The target is a TetR family transcriptional regulator.

Target sequence: MTAKRGRPRNMETQNAILAAAYELLLEHGFAAITVEKIAERAQVSKATIYKWWPNKGAVIMDGYMSAMTARLPVPDTGSVFEDVRIHASNMIQFLTSQDGKAITEIIGEGQSDPGLAVEYRTRYIQPRRREAWGIIEKGVTRGELKSDLDIGLCIDMIYGPVFYRMLVTGEPMDPEFVQRLLDSLFAGIKSK

Starting nanobody (VHH), numbered sequentially along the chain: QVQLVESGGGLVQAGGSLRLSCAASGNIFIIKSMGWYRQTPGSQRELVATIGNAFGKFAGNTNYVDSVKGRFTISGDNAKNTVYLQMSSLKPEDTAVYYCNLRSYDIDEGFLYDYWGQGTQVTVSS

This is the structural model for those sequences.
């Protein structure tokens, strides 16, 4: 049976473009990358890239997300505390690693570039918040958490301190920090 | 349009083994992950196993529900966009409809989409 055509895609070419964007991000940082350099690395034309990505922020964020998704599966241990601990710890490990640290530059650039801010919010922040939302909802359903939680605020309270340290204070985010953060939060949101 | 084709289900005695496969085809944009979920009547679909995908490659980062750890193994074949679930030491409580999942990102619309297979029945007799 022939697959139906909606929006035809060449997945191998798309993956080559995303890999090139991510490799250049690791090698040179966000500011030094151009769509021309991505096209050259992936051995495609700029027009081919623009067929799927409107700007360098979009293609670089999708490349970053592809690398991150492979390393950060969503935990489902049966315990909301453990799942949040794993999710936050793995995110911190990635964000502070050589493979993930470029996100701070991208967020910084986005403070004065609204188009870039839309790209990292849509392609990175929103999907990550949906993952965390699902973890918290399971905790509510299982009776581990209060039934009337503002789940969005809970997510902000988990990850807000992470981004505050990463973007503002520069203080370390070791496992003891994660543990103390979560102990404090869960004392306020546990049903028991 | 994405199609997921599952195979390998069936009836097996407790302690036995099955291998499920799921082949993905069609206009797949960016694969984020593939995996297996299962459902019994009257229950919500639950995660069994997932494997992440980076740049078109199954990267080996896997996640399992605790009840199958050590018994089930998820793996992928990059060339075929196919994932497998090797199920060993099967128990009657593993009886369920098993669904393949593909999570994909559509860059034109900026959304994550979940695609699901039709499901394949696994029945483990005691």
């Amino acid at each position: 049976m022939t697959a139906k055509r909606g929006r035809p895609r060449n997945m191998e070419t798309q993956n080559a473009i995303l890999a090139a964007a991510y490799e250049l991000l690791l090698e040179h940082g966000f500011a030094a990358i151009t769509v021309e350099k991505i096209a050259e690395r992936a051995q495609v034309s700029k027009a081919t890239i623009y067929k799927w990505w409107p700007n360098k922020g979009a293609v670089i964020m999708d490349g970053y997300m592809s690398a991150m998704t492979a390393r950060l599966p969503v935990p489902d241990t049966g315990s909301v505390f453990e799942d949040v601990r794993i999710h936050a710890s793995n995110m911190i490990q990635f964000l502070t690693s050589q493979d993930g640290k470029a996100i701070t530059e991208i967020i910084g650039e986005g403070q004065s570039d609204p188009g870039l801010a839309v790209e990292y919010r849509t392609r990175y922040i929103q999907p990550r918040r949906r993952e965390a939302w699902g973890i918290i909802e399971k905790g509510v359903t299982r009776g581990e958490l209060k039934s009337d939680l503002d789940i969005g605020l809970c997510i902000d309270m988990i990850y807000g301190p992470v981004f505050y340290r990463m973007l503002v204070t520069g203080e370390p985010m070791d496992p003891e920090f994660v543990q103390r953060l979560l102990d404090s939060l869960f004392a306020g949101i546990k049903s028991k | 349009q994405v199609q997921l084709v599952e195979s390998g289900g069936g009836l097996v005695q407790a302690g036995g083994s099955l291998r499920l496969s799921c082949a993905a085809s069609g206009n797949i944009f960016i694969i984020k992950s593939m995996g297996w979920y299962r459902q019994t009547p009257g229950s919500q679909r639950e995660l069994v196993a997932t494997i992440g995908n980076a740049f078109g490659k199954f990267a080996g980062n896997t996640n399992y529900v605790d009840s199958v750890k050590g018994r089930f193994t998820i793996s992928g074949d990059n060339a075929k966009n196919t994932v497998y679930l090797q199920m060993s030491s099967l128990k009657p409580e593993d009886t369920a409809v098993y669904y393949c999942n593909l999570r994909s990102y559509d860059i034109d619309e900026g959304f994550l989409y979940d695609y699901w297979g039709q499901g394949t029945q696994v029945t483990v007799s005691s």

All structures and binding effects here are computed rather than measured, and they could be wrong.

The first variant is D106W, in the binder's CDR3. The starting design, which is our baseline, has no reliable pose on the target, so D106 has no known partner. The prediction flags D106W as a possible no-op for affinity. Tryptophan offers a broad aromatic surface, but W106 finds no lasting contact with the target, which may be why it adds nothing. We keep D106.

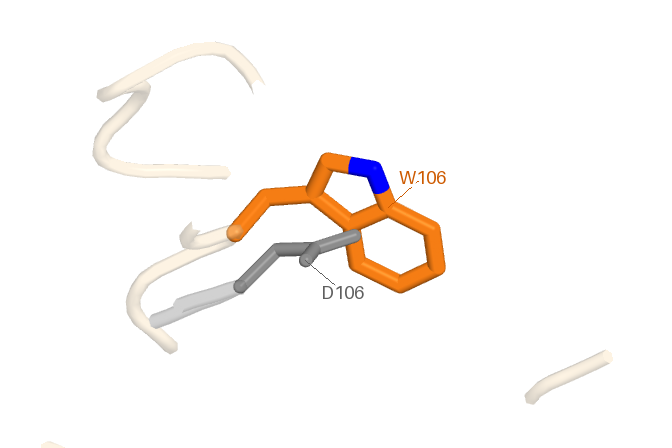
D106W with the old binder laid onto the new pose, in the close-up colours of gray for the old side chain, orange for the new and blue for target residues, none of which is near enough to draw here. These views use one predicted model apiece and draw its polar contacts as dashes; some don't hold up in repeat predictions, and the text doesn't count them.

F55G removes an aromatic side chain from CDR2, again with no dependable contacts to go on. Carrying F55G, the nanobody is predicted to be a weaker binder than the baseline. The variant has no reliable pose either, so contacts cannot explain the result, although glycine does give up hydrophobic surface and make a loop more flexible. F55 stays.

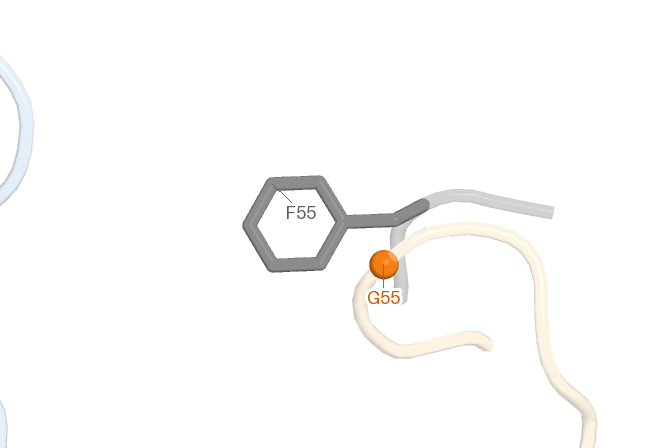
F55G with the old binder laid onto the new pose and no target residue near enough to draw.

G110R puts a long, positively charged side chain in CDR3, replacing a glycine whose position on the target is undefined. If we introduce G110R, the model shows much tighter binding. A pose now emerges, in which R110 forms a salt bridge with target D62, packs against R123 and P127, and hydrogen-bonds through its backbone to R130. Arginine probably anchors the loop because its tip can reach an acid while its stem lies along the surface, and this seems to outweigh the nearby positive charge of R123. G110R joins the baseline.

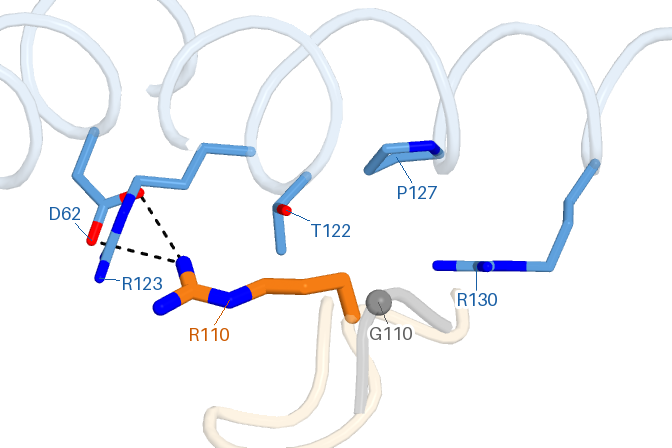
G110R with the old binder laid onto the new pose, beside target D62, T122, R123, P127 and R130.

G52E changes a CDR2 glycine that just grazes target A70. The flag on G52E is a possible large loss of predicted affinity. The model can no longer place the binder with confidence. A likely reason is that there is little room beside A70, and glutamate brings both bulk and a charge that is costly to bury. We keep G52.

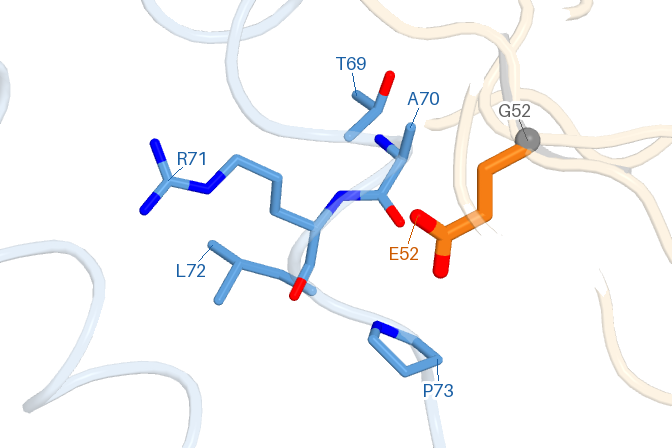
G52E laid onto the earlier pose, near target T69, A70, R71, L72 and P73.

R103V shortens a CDR3 arginine that makes only glancing contact with V74, in a target loop. With R103V, the nanobody is expected to be a much weaker binder than the baseline. No dependable pose remains, which is more than that light contact can explain. The arginine's reach or charge may matter, or a β-branched valine may reshape the base of CDR3. R103 stays.

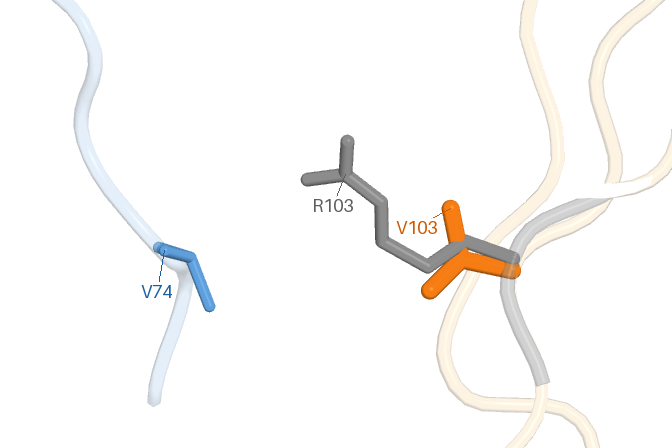
R103V laid onto the earlier pose, near target V74.

G56S adds a small polar side chain in CDR2, where the glycine brushes target N15. If we introduce G56S, we see far looser binding in the prediction. The pose becomes uncertain here too. Glycine fits tight spaces and allows backbone angles that other residues resist, and either property could be needed at this point in the loop. We keep G56.

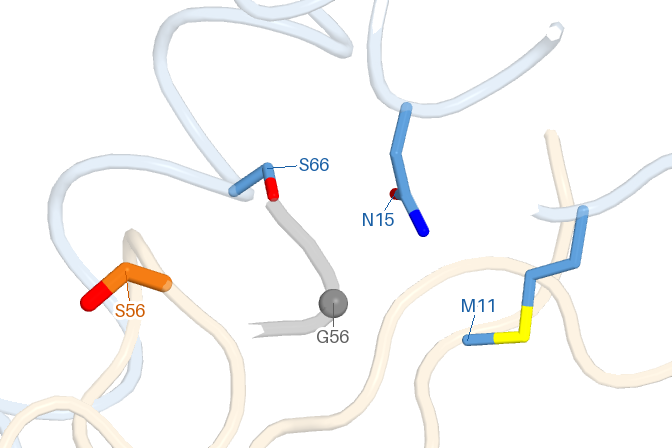
G56S laid onto the earlier pose, near target M11, N15 and S66.

R110S replaces the CDR3 arginine that pairs with target D62, rests on R123 and P127, and makes a backbone hydrogen bond to R130. The model flags R110S as a possible affinity loss. S110 only skims T122, R123 and R130, and the binder shifts. Its N63, Y105 and I107 gain contacts with target P73, D62 and Q14 respectively, while its F29 leaves D62 and its I30 leaves D62 and M65. Serine, like glycine, lacks the length and charge for a salt bridge, which plausibly explains why both trail arginine. R110 stays.

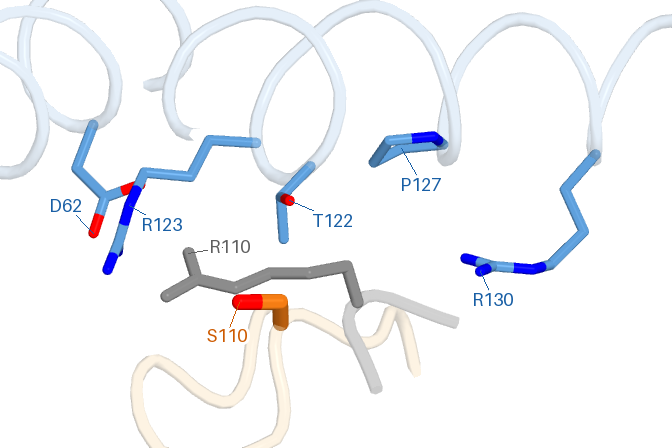
R110S beside target D62, T122, R123, P127 and R130.

K32L swaps charge for hydrocarbon in CDR1. The lysine packs against target T69 and P73, hydrogen-bonds to the L72 backbone, and forms a salt bridge with E131 close to the positive R128. Carrying K32L, the nanobody is predicted to be a stronger binder than the baseline. L32 settles against M65, S66 and T69 on a target helix, and the pose moves. Binder R103 takes over the salt bridge with E131, N63 meets P73, and Y105 hydrogen-bonds to D62, while F29 loses D62 and I30 loses D62 and M65.

Several of these rearrangements also accompany R110S, so they are unlikely to explain the gain alone. More probably, leucine suits this uncharged patch and removes the repulsion with R128, while E131 still has a partner. K32L is carried forward.

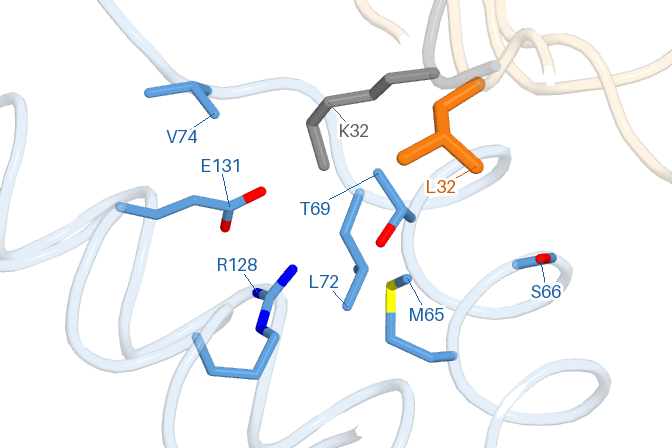
K32L beside target M65, S66, T69, L72, V74, R128 and E131.

L112I moves the branch point of a CDR3 side chain that rests on target P127. If we introduce L112I, the computed result is tighter binding. I112 lies lightly against M65, T69, P127 and E131 without packing firmly on any of them, so the contacts offer no clear explanation. Isoleucine may fit the space among them better or steady the loop. L112I joins the baseline.

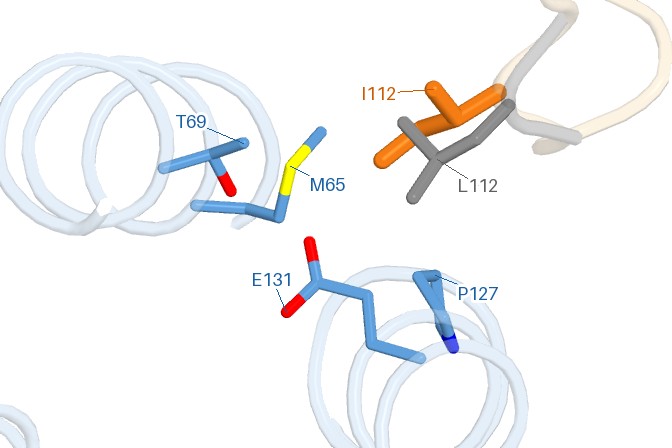
L112I beside target M65, T69, P127 and E131.

F111W enlarges the CDR3 ring that packs against target R130. The prediction flags F111W as a possible large affinity loss. W111 still lies on R130, and binder F55 and I112 even add packing, on S66 and on M65 and P127 respectively. However, binder R110 loses its backbone hydrogen bond to R130, and N61 stops packing on target R71. The larger ring may push the loop out of its preferred position, at a cost the extra packing does not repay. We keep F111.

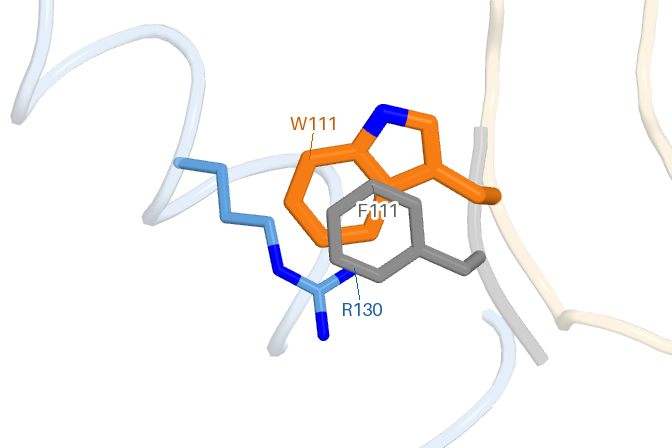
F111W beside target R130.

I30R brings a charge to a CDR1 position that packs against target Q14 and L18. Carrying I30R, the nanobody is expected to bind much more weakly than the baseline. R30 keeps only L18, and the effects spread into CDR3: Y105 loses its packing on target D62, I107 leaves Q14, and R110 loses a hydrogen bond to T122. A compact hydrophobic residue probably fits this helix face better and helps both loops sit down together. I30 stays.

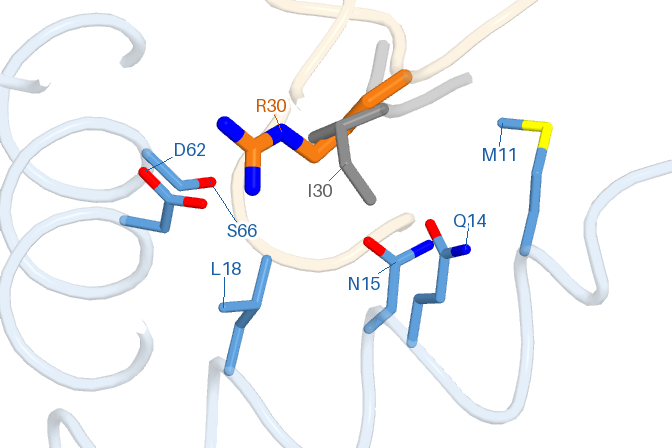
I30R beside target M11, Q14, N15, L18, D62 and S66.

F111L exchanges the CDR3 ring on target R130 for a smaller, aliphatic side chain. If we introduce F111L, the model gives far looser binding. It finds no trustworthy pose. A flat ring can lie against arginine in a way leucine cannot, but the tryptophan result suggests that being aromatic is not enough and that size matters too. We keep F111.

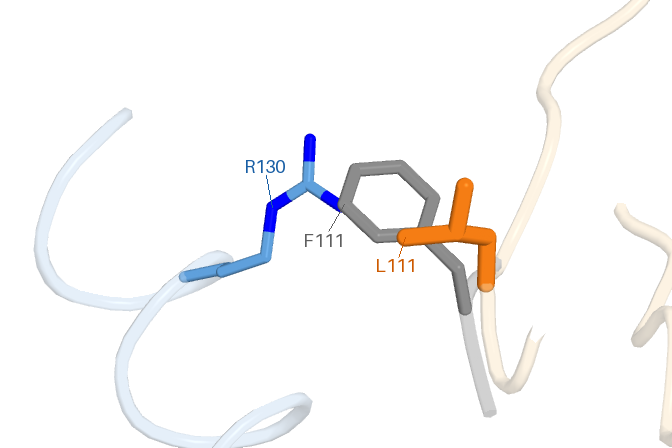
F111L beside target R130.

F55V changes a CDR2 residue that, in the present baseline, packs among target L18, A19, Y22, G63 and A67. The flag on F55V is a possible large drop in predicted affinity. The binder loses its well-defined pose. Those target residues form a largely nonpolar pocket between helices, and valine, though hydrophobic, is probably too short to fill it. F55 stays.

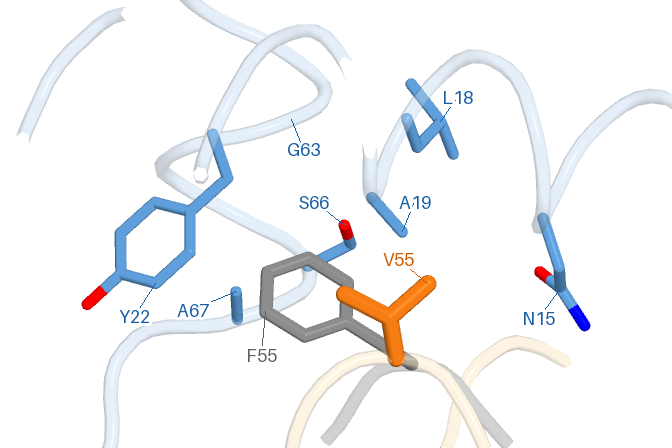
F55V beside target N15, L18, A19, Y22, G63, S66 and A67.

G26N adds an amide side chain in CDR1, at a position with no consistent target contact. With G26N, the nanobody is predicted to bind about as well as the baseline. N26 also stays clear of the target, and the loop apparently accommodates it. The baseline keeps G26.

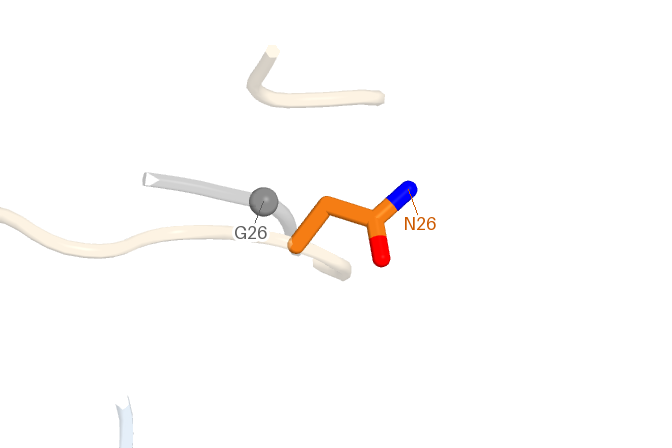
G26N, with no target residue near enough to draw.

G56T places a branched polar residue at the CDR2 glycine that brushes target N15. If we introduce G56T, we see much looser computed binding. As with serine, no reliable pose is found. The two results together suggest that this position needs glycine's small size or backbone freedom. We keep G56.

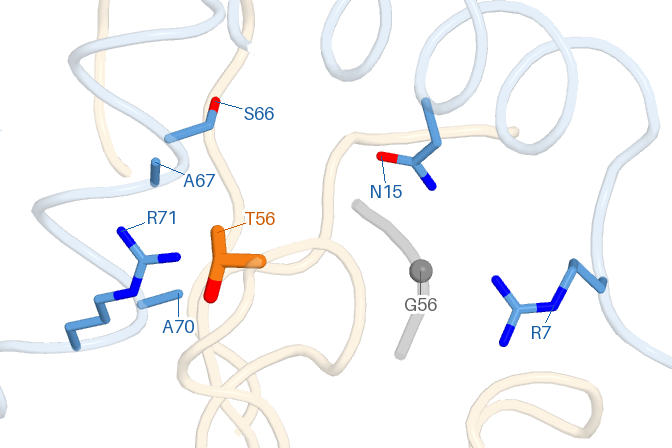
G56T laid onto the earlier pose, near target R7, N15, S66, A67, A70 and R71.

A54V enlarges a CDR2 alanine that just reaches target A70. The model flags A54V as a possible affinity gain. V54 makes the same light contact, so the contacts do not account for the improvement. Valine might cover a little more nonpolar surface or stiffen the loop next to binder F55. A54V is carried forward.

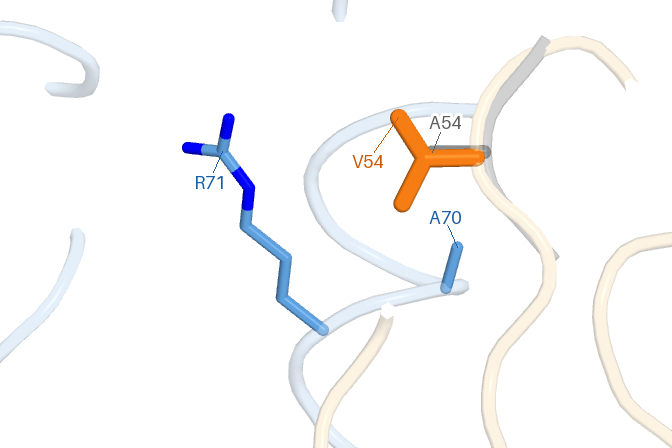
A54V beside target A70 and R71.

F55Y adds a hydroxyl to the CDR2 ring seated among target L18, A19, Y22, G63 and A67. Carrying F55Y, the nanobody is predicted to be a far weaker binder than the baseline. Y55 keeps most of that packing, trades A67 for N15, and hydrogen-bonds to the G63 backbone. Elsewhere, binder N61 loses its hydrogen bond to the target's R71 backbone, and R110 loses the salt bridge it now makes with target E119. Making room for the hydroxyl probably strains the wider fit, so a new hydrogen bond need not be a net benefit. F55 stays.

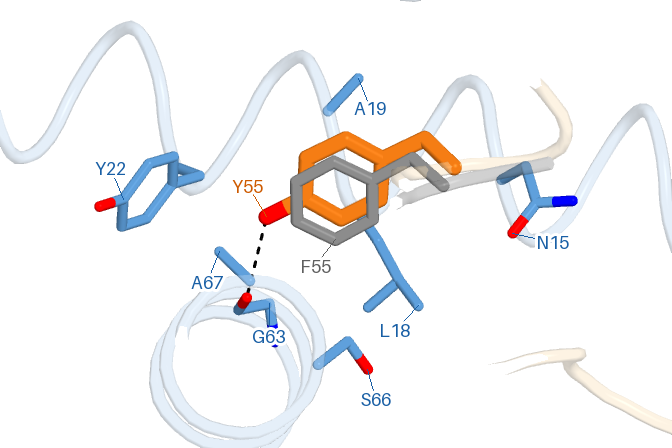
F55Y beside target N15, L18, A19, Y22, G63, S66 and A67.

F55A cuts the same ring, with its contacts to target L18, A19, Y22, G63 and A67, back to a methyl group. If we introduce F55A, the prediction is far looser binding. A55 touches only A19, and the binder slides. Its Y37 hydrogen-bonds to the target's V74 backbone and its Q44 meets G78, but I31 leaves M11, and the N61 bond to R71 and the R110 bridge to E119 both break. With glycine, alanine and valine seemingly too small and tyrosine too long or polar, phenylalanine appears to match this pocket closely. We keep F55.

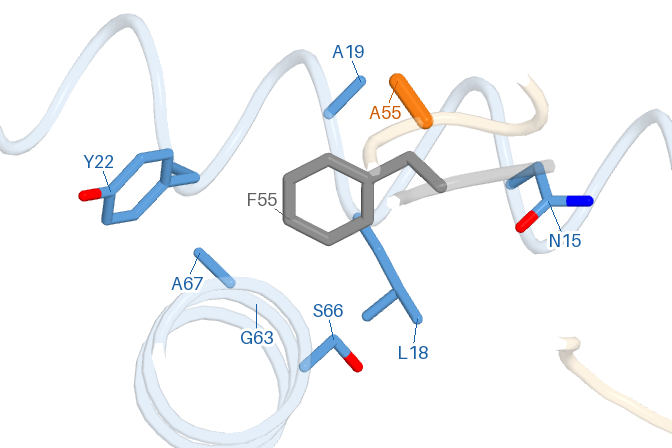
F55A beside target N15, L18, A19, Y22, G63, S66 and A67.

The best design overall is K32L/A54V/G110R/L112I, which has a confidently modelled interface and is predicted to bind far better than the start.

Final sequence: QVQLVESGGGLVQAGGSLRLSCAASGNIFIILSMGWYRQTPGSQRELVATIGNVFGKFAGNTNYVDSVKGRFTISGDNAKNTVYLQMSSLKPEDTAVYYCNLRSYDIDERFIYDYWGQGTQVTVSS

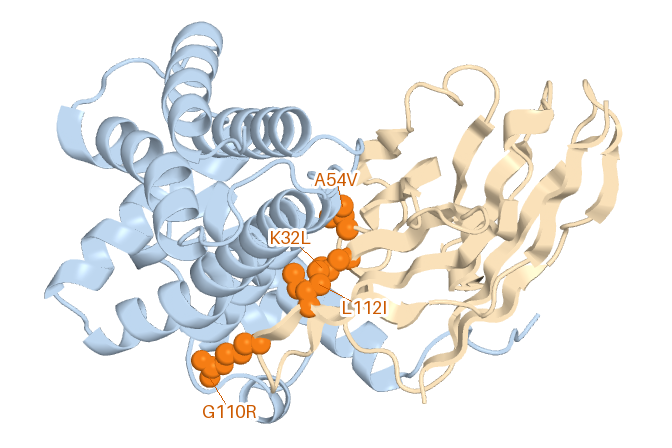
The final complex, with the target in pale blue, the binder in pale orange and the side chains that differ from the start as orange spheres.

Against this target, the predictions favor a close nonpolar fit supported by a few long, charged side chains. In CDR2, they favor phenylalanine at 55 for the pocket formed by target L18, A19, Y22, G63 and A67, with glycine at 52 and 56 and valine at 54. In CDR1, they favor aliphatic residues: I30 on target Q14 and L18, and L32 on S66 and T69. CDR3 does best with R110, which bridges to target E119 and hydrogen-bonds to T122 and R130, along with R103 paired with E131, F111 against R130, and isoleucine at 112.

Other modelled contacts are untested by substitution. Binder I31 lies on target M11, Y105 on D62 and M65, and I107 on Q14, W52 and W53, while framework L47, N61 and N63 meet D76, R71 and P73 respectively.

The predictions argue against changing the rings at binder positions 55 and 111, adding side chains at 52 or 56, placing positive charge at 30 or 32, and shortening either arginine at 103 or 110. The substitutions tried at 26 and 106, neither of which holds on to the target, make little predicted difference.